Scientist: The target is a DUF2634 domain-containing protein from Eubacteriales, possibly just one domain of it.

Target sequence: MSISNINQFNWIDSFLSDISIRSNNVQMRIIAEESVTYKLSFIEYIALEYIGHWDESIIESIQADLQGELIEKALSEVKKNYLDTEIPFCEKHIYDTWIQVNIKISDGGEVKVVCKDITIEVTSE

Starting minibinder sequence: SRQRIEIRPAGSRRKLVIERTDGEIRLRKEPYDAPPADRPARYSVTIGFPSGPVTVPAENAEVRRLQ

Computed backbone of the complex, before any changes:
Amino acid sequence: MSISNINQFNWIDSFLSDISIRSNNVQMRIIAEESVTYKLSFIEYIALEYIGHWDESIIESIQADLQGELIEKALSEVKKNYLDTEIPFCEKHIYDTWIQVNIKISDGGEVKVVCKDITIEVTSE
Amino acid sequence: SRQRIEIRPAGSRRKLVIERTDGEIRLRKEPYDAPPADRPARYSVTIGFPSGPVTVPAENAEVRRLQ
Repeated sequence: MSISNINQFNWIDSFLSDISIRSNNVQMRIIAEESVTYKLSFIEYIALEYIGHWDESIIESIQADLQGELIEKALSEVKKNYLDTEIPFCEKHIYDTWIQVNIKISDGGEVKVVCKDITIEVTSE
Repeated sequence: SRQRIEIRPAGSRRKLVIERTDGEIRLRKEPYDAPPADRPARYSVTIGFPSGPVTVPAENAEVRRLQ
């Protein structure tokens, strides 16, 4: 899955119903018009920020980029965590391609994820 | 073992629930009717690693932790 596919998808009037994190993956369930459900998986995440303001979870936009302020912040925290656990920090993580995904909620809230890859699965119910 | 954090926004009809169980963290909104409030609630949640702490700064919202 490429970031251009995420950025070209029409998310208007969808709502974010669930966020879960298992192992190193973030999973989100997004319910769109006509009861179509999307399951987004953010593979090997290193940061998740959720800013809430009101009750609404209606998605205004989802944008993925190879640049973002949270990427450097997240990598700094990963490096600090490895130093605290005495596991050698692999410099390959610095040179990996990281994706920052910004999900804007119509009420002013925002969800940000830094990860290596994004997958979309469509489920019908 | 199980950790549960509830963020109860002022003047809101829903609360944010964060649960950590056995290496899984779930964020969901549940029904909750707060008294009316003059100021909207504001909160944020930061999760940097599956094993790391969950940080919850909150303004105009009650935060409850269940241990």

How does this binder sit on the target?

Colleague: Every structure and binding effect here is a computed estimate that would need checking by experiment. The binder pairs backbone to backbone with target strands in two places. Its third strand uses I25 and L27 to hydrogen-bond with target I21 and I19, while its fourth uses Y43, V45 and I47 to pair with target G52, Y50 and L48. Around these, binder E24 forms a salt bridge with target R22, and binder K29 reaches the target's W54 to E56 loop.

Scientist: Let's compare each trial with the parent sequence, meaning the best design so far. Give a verdict on K29->Y with F49->V: tighter, looser, or the same binding?

Colleague: Looser, by prediction. Binder K29, on the third strand, hydrogen-bonds to the backbone of target W54, D55 and E56, while binder loop residue F49 rests against target V78 and N81. Tyrosine lacks lysine's charged tip and valine has less reach than phenylalanine, so either could hurt. The variant cannot be placed reliably, leaving its contacts unknown.

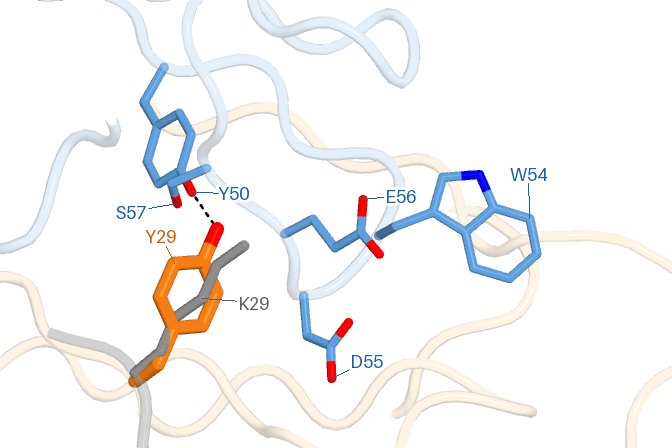
K29->Y is shown with the old side chain in gray, the new one in orange, and target Y50 and W54 to S57 in blue. Dashes in these pictures mark polar contacts in a single prediction; the description keeps to bonds found in a majority of the models.

Scientist: Does K29->Y with F49->L improve binding?

Colleague: No, predicted binding is worse. Leucine preserves more hydrophobic bulk than valine, yet again no dependable arrangement emerges. The shared K29->Y is a suspect, though both trials also remove the ring of binder F49.

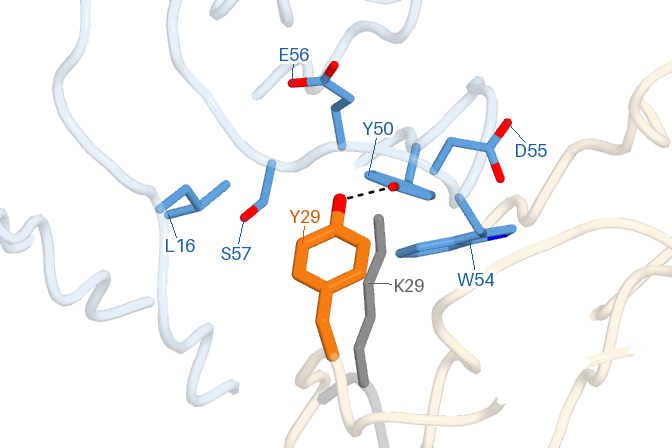
K29->Y is shown with target L16, Y50 and W54 to S57.

Scientist: Is it true, as a labmate thinks, that E24->R with R26->M binds more poorly than the parent sequence?

Colleague: Yes, the prediction agrees. On the binder's third strand, R26 only grazes target I19 and S20, but E24 pairs with target R22. Turning that attraction into repulsion is a plausible cause, although the new contacts are unresolved.

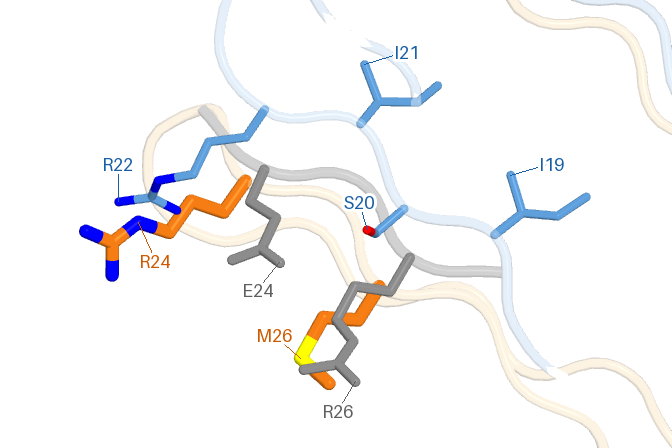
E24->R and R26->M are overlaid on the parent's pose beside target I19 to R22.

Scientist: Suppose someone swaps in K29->I and P40->S. Is that an upgrade?

Colleague: No, a predicted downgrade, with no trustworthy placement. Isoleucine's side chain cannot make lysine's hydrogen bonds. Binder P40 lies against target H53 and W54, and serine may both reduce that contact and loosen the binder's loop.

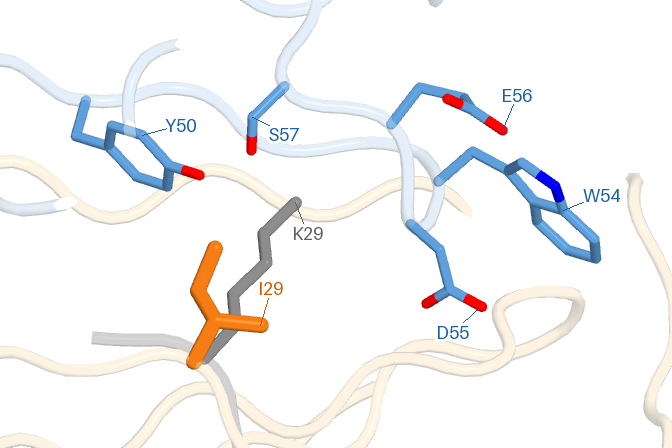
K29->I is overlaid on the parent's pose near target Y50 and W54 to S57.

Scientist: Is L27->Q with K29->I worth pursuing?

Colleague: No, it is expected to bind worse, and its position is uncertain. Binder L27 nestles against target I19 and Y50, a hydrophobic patch that probably suits glutamine poorly. Every replacement of binder K29 so far loses, but always alongside another mutation. The starting design remains the parent sequence.

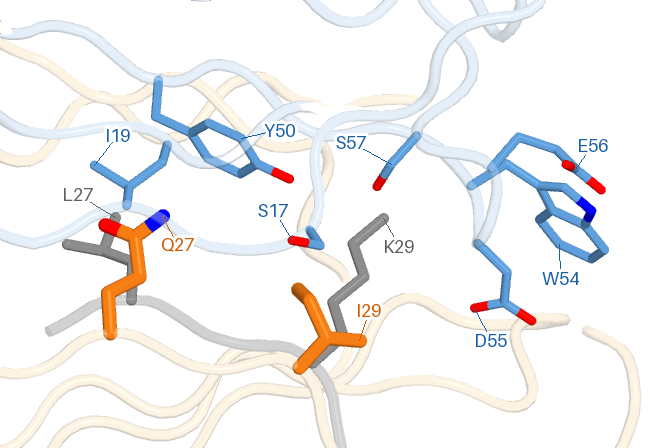
L27->Q and K29->I are overlaid on the parent's pose near target I19, Y50 and W54 to S57.

Scientist: Your verdict on A41->N with G48->F: tighter, looser, or the same?

Colleague: Far tighter, as computed. Binder G48, on the fourth strand, hardly meets the target, whereas phenylalanine lies against target A47 and the helix residues K73, A74 and E77. A ring can cover both the alanines and the hydrocarbon stems of the charged residues. Binder loop position 41 stays marginal, near target H53, so F48 is the likelier contributor, though it isn't tested alone.

Elsewhere, binder T46 gains a hydrogen bond to target E49 and binder F49 pairs with the backbone of target I46, while binder S12 and R13 release target D55. Both mutations enter the parent sequence.

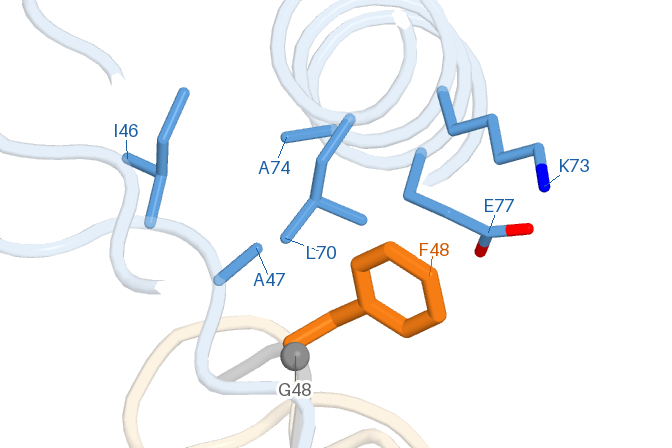
G48->F is shown with target I46, A47, L70, K73, A74 and E77.

Scientist: Does S44->D with V45->A improve binding?

Colleague: No, modelled binding is far worse, with no clear docking. On the binder's fourth strand, S44 touches target I51 and V45 pairs with target Y50. Aspartate would put a charge beside a hydrophobic residue. Both replacements also favor strands less, which may undermine the backbone pairing.

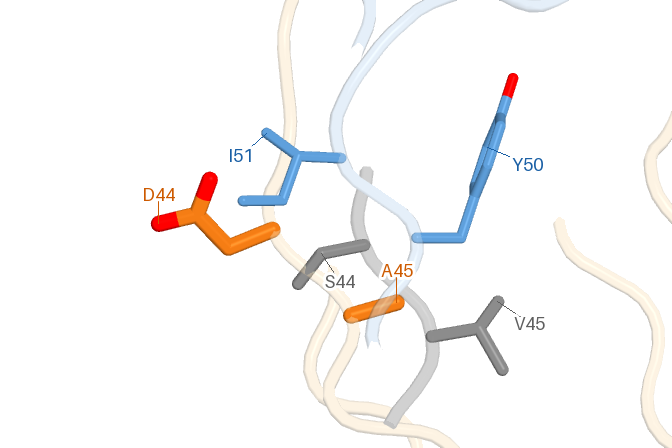
S44->D and V45->A are shown with target Y50 and I51.

Scientist: My labmate expects R13->K, P50->L and P53->V together to weaken binding. Do they?

Colleague: No, predicted binding is comparable. All three sit in binder loops. P50 contacts target N24, Y45 and F89, whereas leucine meets target V78 and N81. Binder K13 gains a backbone hydrogen bond to target D55, and V53 loses proline's faint touch on target E77. Other hydrogen bonds form, but the one from binder T46 to target E49 disappears. Gains and losses may cancel, and the parent sequence stays.

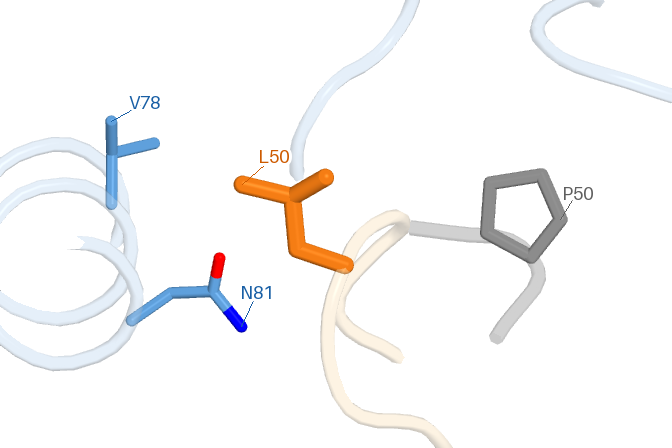
P50->L is shown near target V78 and N81, with the old binder overlaid on the new pose.

Scientist: Would swapping in Y43->T and F48->L be an upgrade?

Colleague: No, a large predicted downgrade. Binder Y43 covers target Y50, G52 and H53, and binder F48 bridges target A47 and the helix. Smaller side chains probably cannot fill the space of these two fourth-strand rings, though the variant's fit is too uncertain to tell.

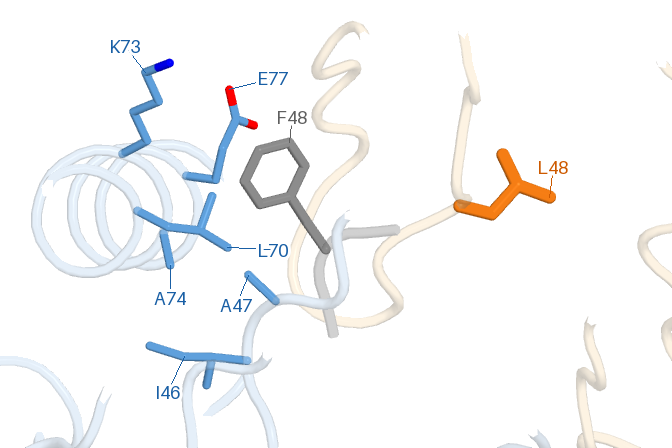
F48->L is overlaid on the parent's pose near target A47, K73, A74 and E77.

Scientist: Is I25->K with R42->K worth pursuing?

Colleague: No, computed binding is far worse, without a settled orientation. Binder R42, on the fourth strand, only skims target I51, and lysine keeps its charge. Binder I25 meets target I21 through both backbone and side chain, so forcing a charge into that hydrophobic contact seems the greater problem.

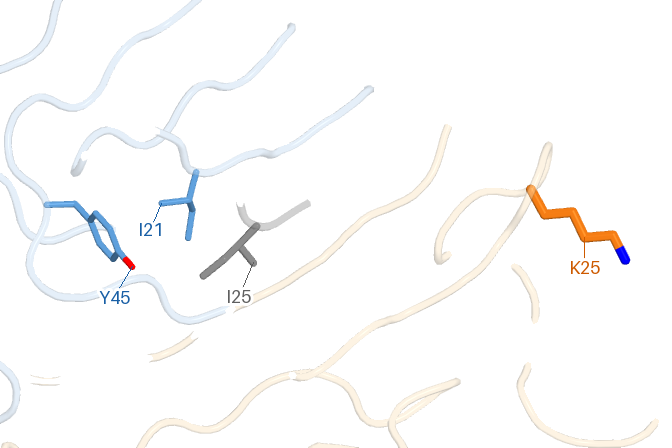
I25->K is overlaid on the parent's pose beside target I21 and Y45.

Scientist: Tighter, looser, or the same for E24->L, L27->K and F49->G?

Colleague: Far looser, by prediction, and the new contacts can't be assigned. Leucine cannot keep the salt bridge to target R22, and lysine brings charge to where binder L27 meets target I19, L48 and Y50. Glycine removes the ring lying against target E77, V78, N81 and F89. Any of these could contribute.

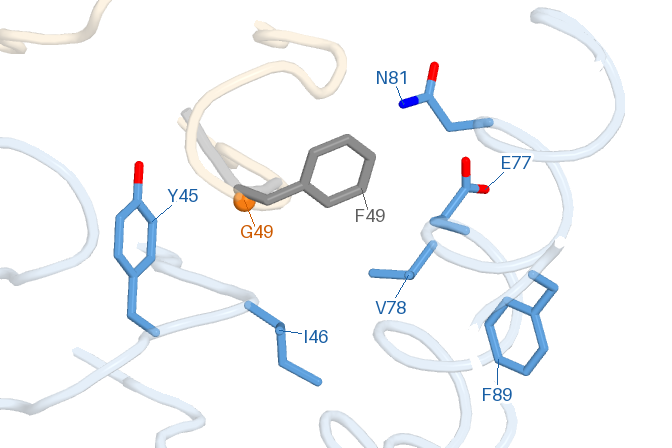
F49->G is shown with target Y45, I46, E77, V78, N81 and F89.

Scientist: Does N41->S with F49->Y improve binding?

Colleague: No, it is predicted to be roughly neutral. Binder position 41 still just brushes target H53. Tyrosine keeps the backbone bond to target I46, but its ring leaves the helix for target S23, N24, Y45 and I46, a partly polar patch that may suit its hydroxyl. This looks like an even trade, and neither mutation is kept.

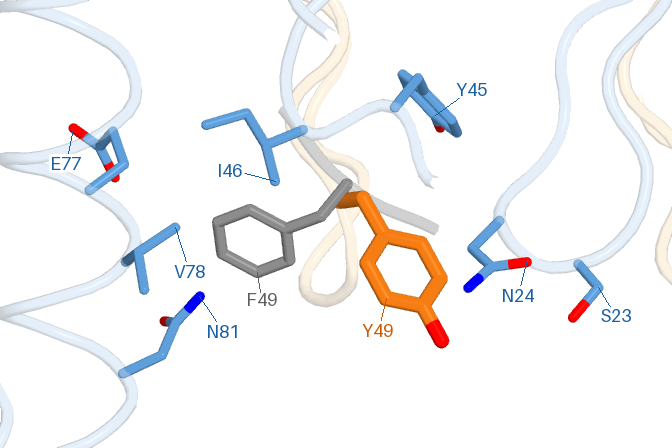
F49->Y is shown with target S23, N24, Y45, I46, E77, V78 and N81.

Scientist: Is my labmate right that R14->Y, L16->W and F49->R together bind more poorly?

Colleague: Yes, far more poorly in the prediction, with no reliable complex. On the binder's second strand, R14 scarcely reaches target D55, while L16 leans on target Y50, where tryptophan may be too bulky. Arginine also replaces the ring of binder F49 with a flexible, charged chain on a partly hydrophobic surface. These effects can't be separated.

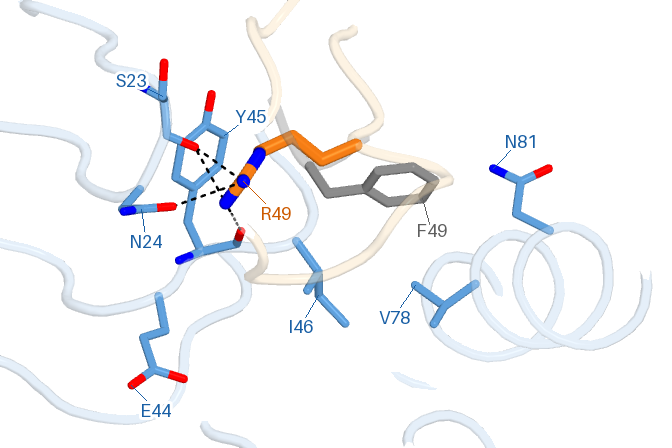
F49->R is shown with target S23, N24, E44 to I46, V78 and N81.

Scientist: Suppose someone swaps in N41->A, F49->Y and S51->D. An upgrade?

Colleague: Yes, a predicted upgrade, and it becomes the parent sequence. Binder Y49 again trades the helix for target S23, N24, Y45 and I46. The restored A41 grazes target G52 and H53, and binder loop position 51 makes no lasting contact before or after. Elsewhere, binder S12 and R13 regain hydrogen bonds to target D55 and binder P40 meets target W54, while binder T46 loses its bond to target E49.

Since tyrosine with S41 is neutral, A41 or D51 probably matters, perhaps in combination with Y49. Their own contacts don't explain why.

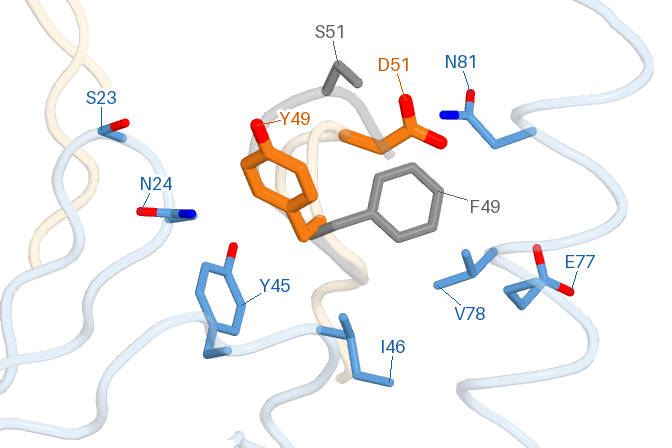
F49->Y and S51->D are shown with target S23, N24, Y45, I46, E77, V78 and N81.

Scientist: Is D22->G with P57->E worth pursuing?

Colleague: Yes, it is expected to bind better, and both mutations carry forward. Binder loop position 22 stays at the fringe of target R22, and position 57, on the binder's fifth strand, has no persistent contact either way. Binder P50 picks up target N81, while binder S44 and Y49 lose target I51 and S23, respectively. The contacts offer no clear explanation. Glycine might ease a turn, or removing proline might steady the strand.

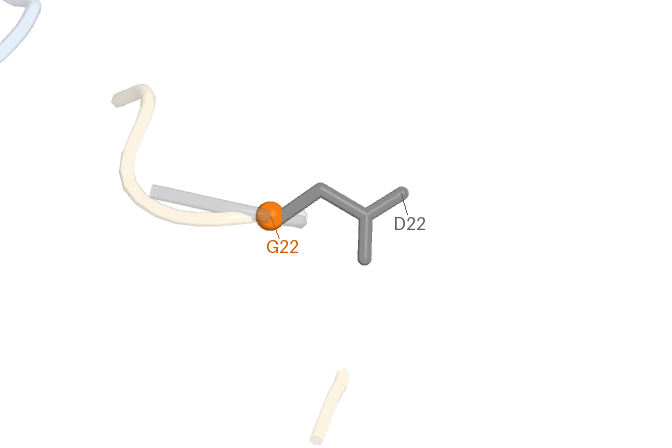
D22->G is shown with no target residue near enough to draw.

Scientist: Give a verdict on R13->K, L16->A and K29->Y: tighter, looser, or the same?

Colleague: Far looser, as modelled. Binder K13 keeps the backbone bond to target D55, but A16 loses leucine's contact with target Y50. Binder Y29 hydrogen-bonds to target Y50 and touches target S57, replacing lysine's bonds to the backbone of target W54 and E56. Binder I47 also loses target I21. The new contacts apparently fail to compensate, though no single mutation can be blamed.

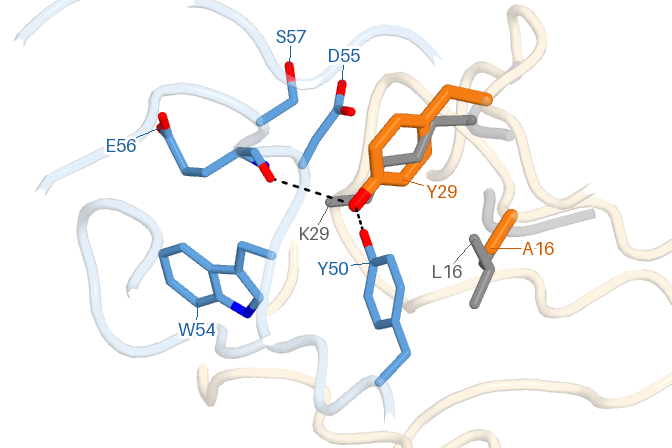
K29->Y and L16->A are shown with target Y50 and W54 to S57.

Scientist: Which design is best overall?

Colleague: The one carrying D22->G, G48->F, F49->Y, S51->D and P57->E. It is predicted to bind far better than the start, with a confidently modelled interface.

Final sequence: SRQRIEIRPAGSRRKLVIERTGGEIRLRKEPYDAPPADRPARYSVTIFYPDGPVTVEAENAEVRRLQ

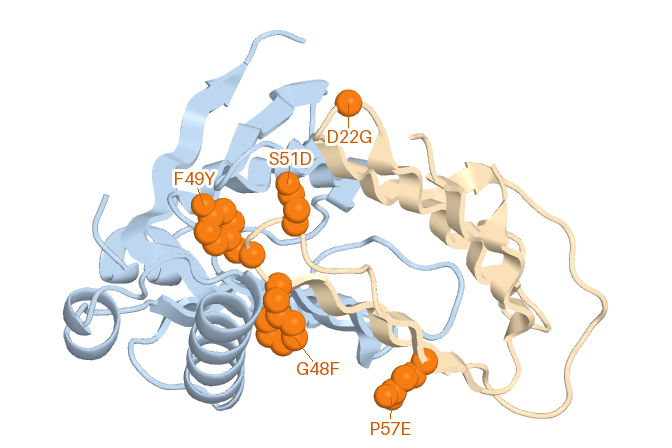
The final complex shows the target in pale blue and the binder in pale orange, with side chains that differ from the start as orange spheres.

Scientist: So what does this target want from a binder?

Colleague: The predictions favor backbone pairing along two target strands, supported by hydrophobic side chains: binder I25 and I47 on target I21, binder L27 on target I19, binder L16 and Y43 on target Y50, and strand-friendly valine at binder position 45. They favor a ring at binder position 48, between target A47 and the helix, and accept phenylalanine or tyrosine at 49. Around that core, they favor acidic binder E24 opposite target R22, and hydrogen bonds from binder K29 and S12 to R14 to the target loop around D55.

Variants fare worse when they put charge into the hydrophobic contacts, shrink the aromatic residues, or replace binder E24 or K29. Because every trial combines mutations, each single-position preference remains an inference.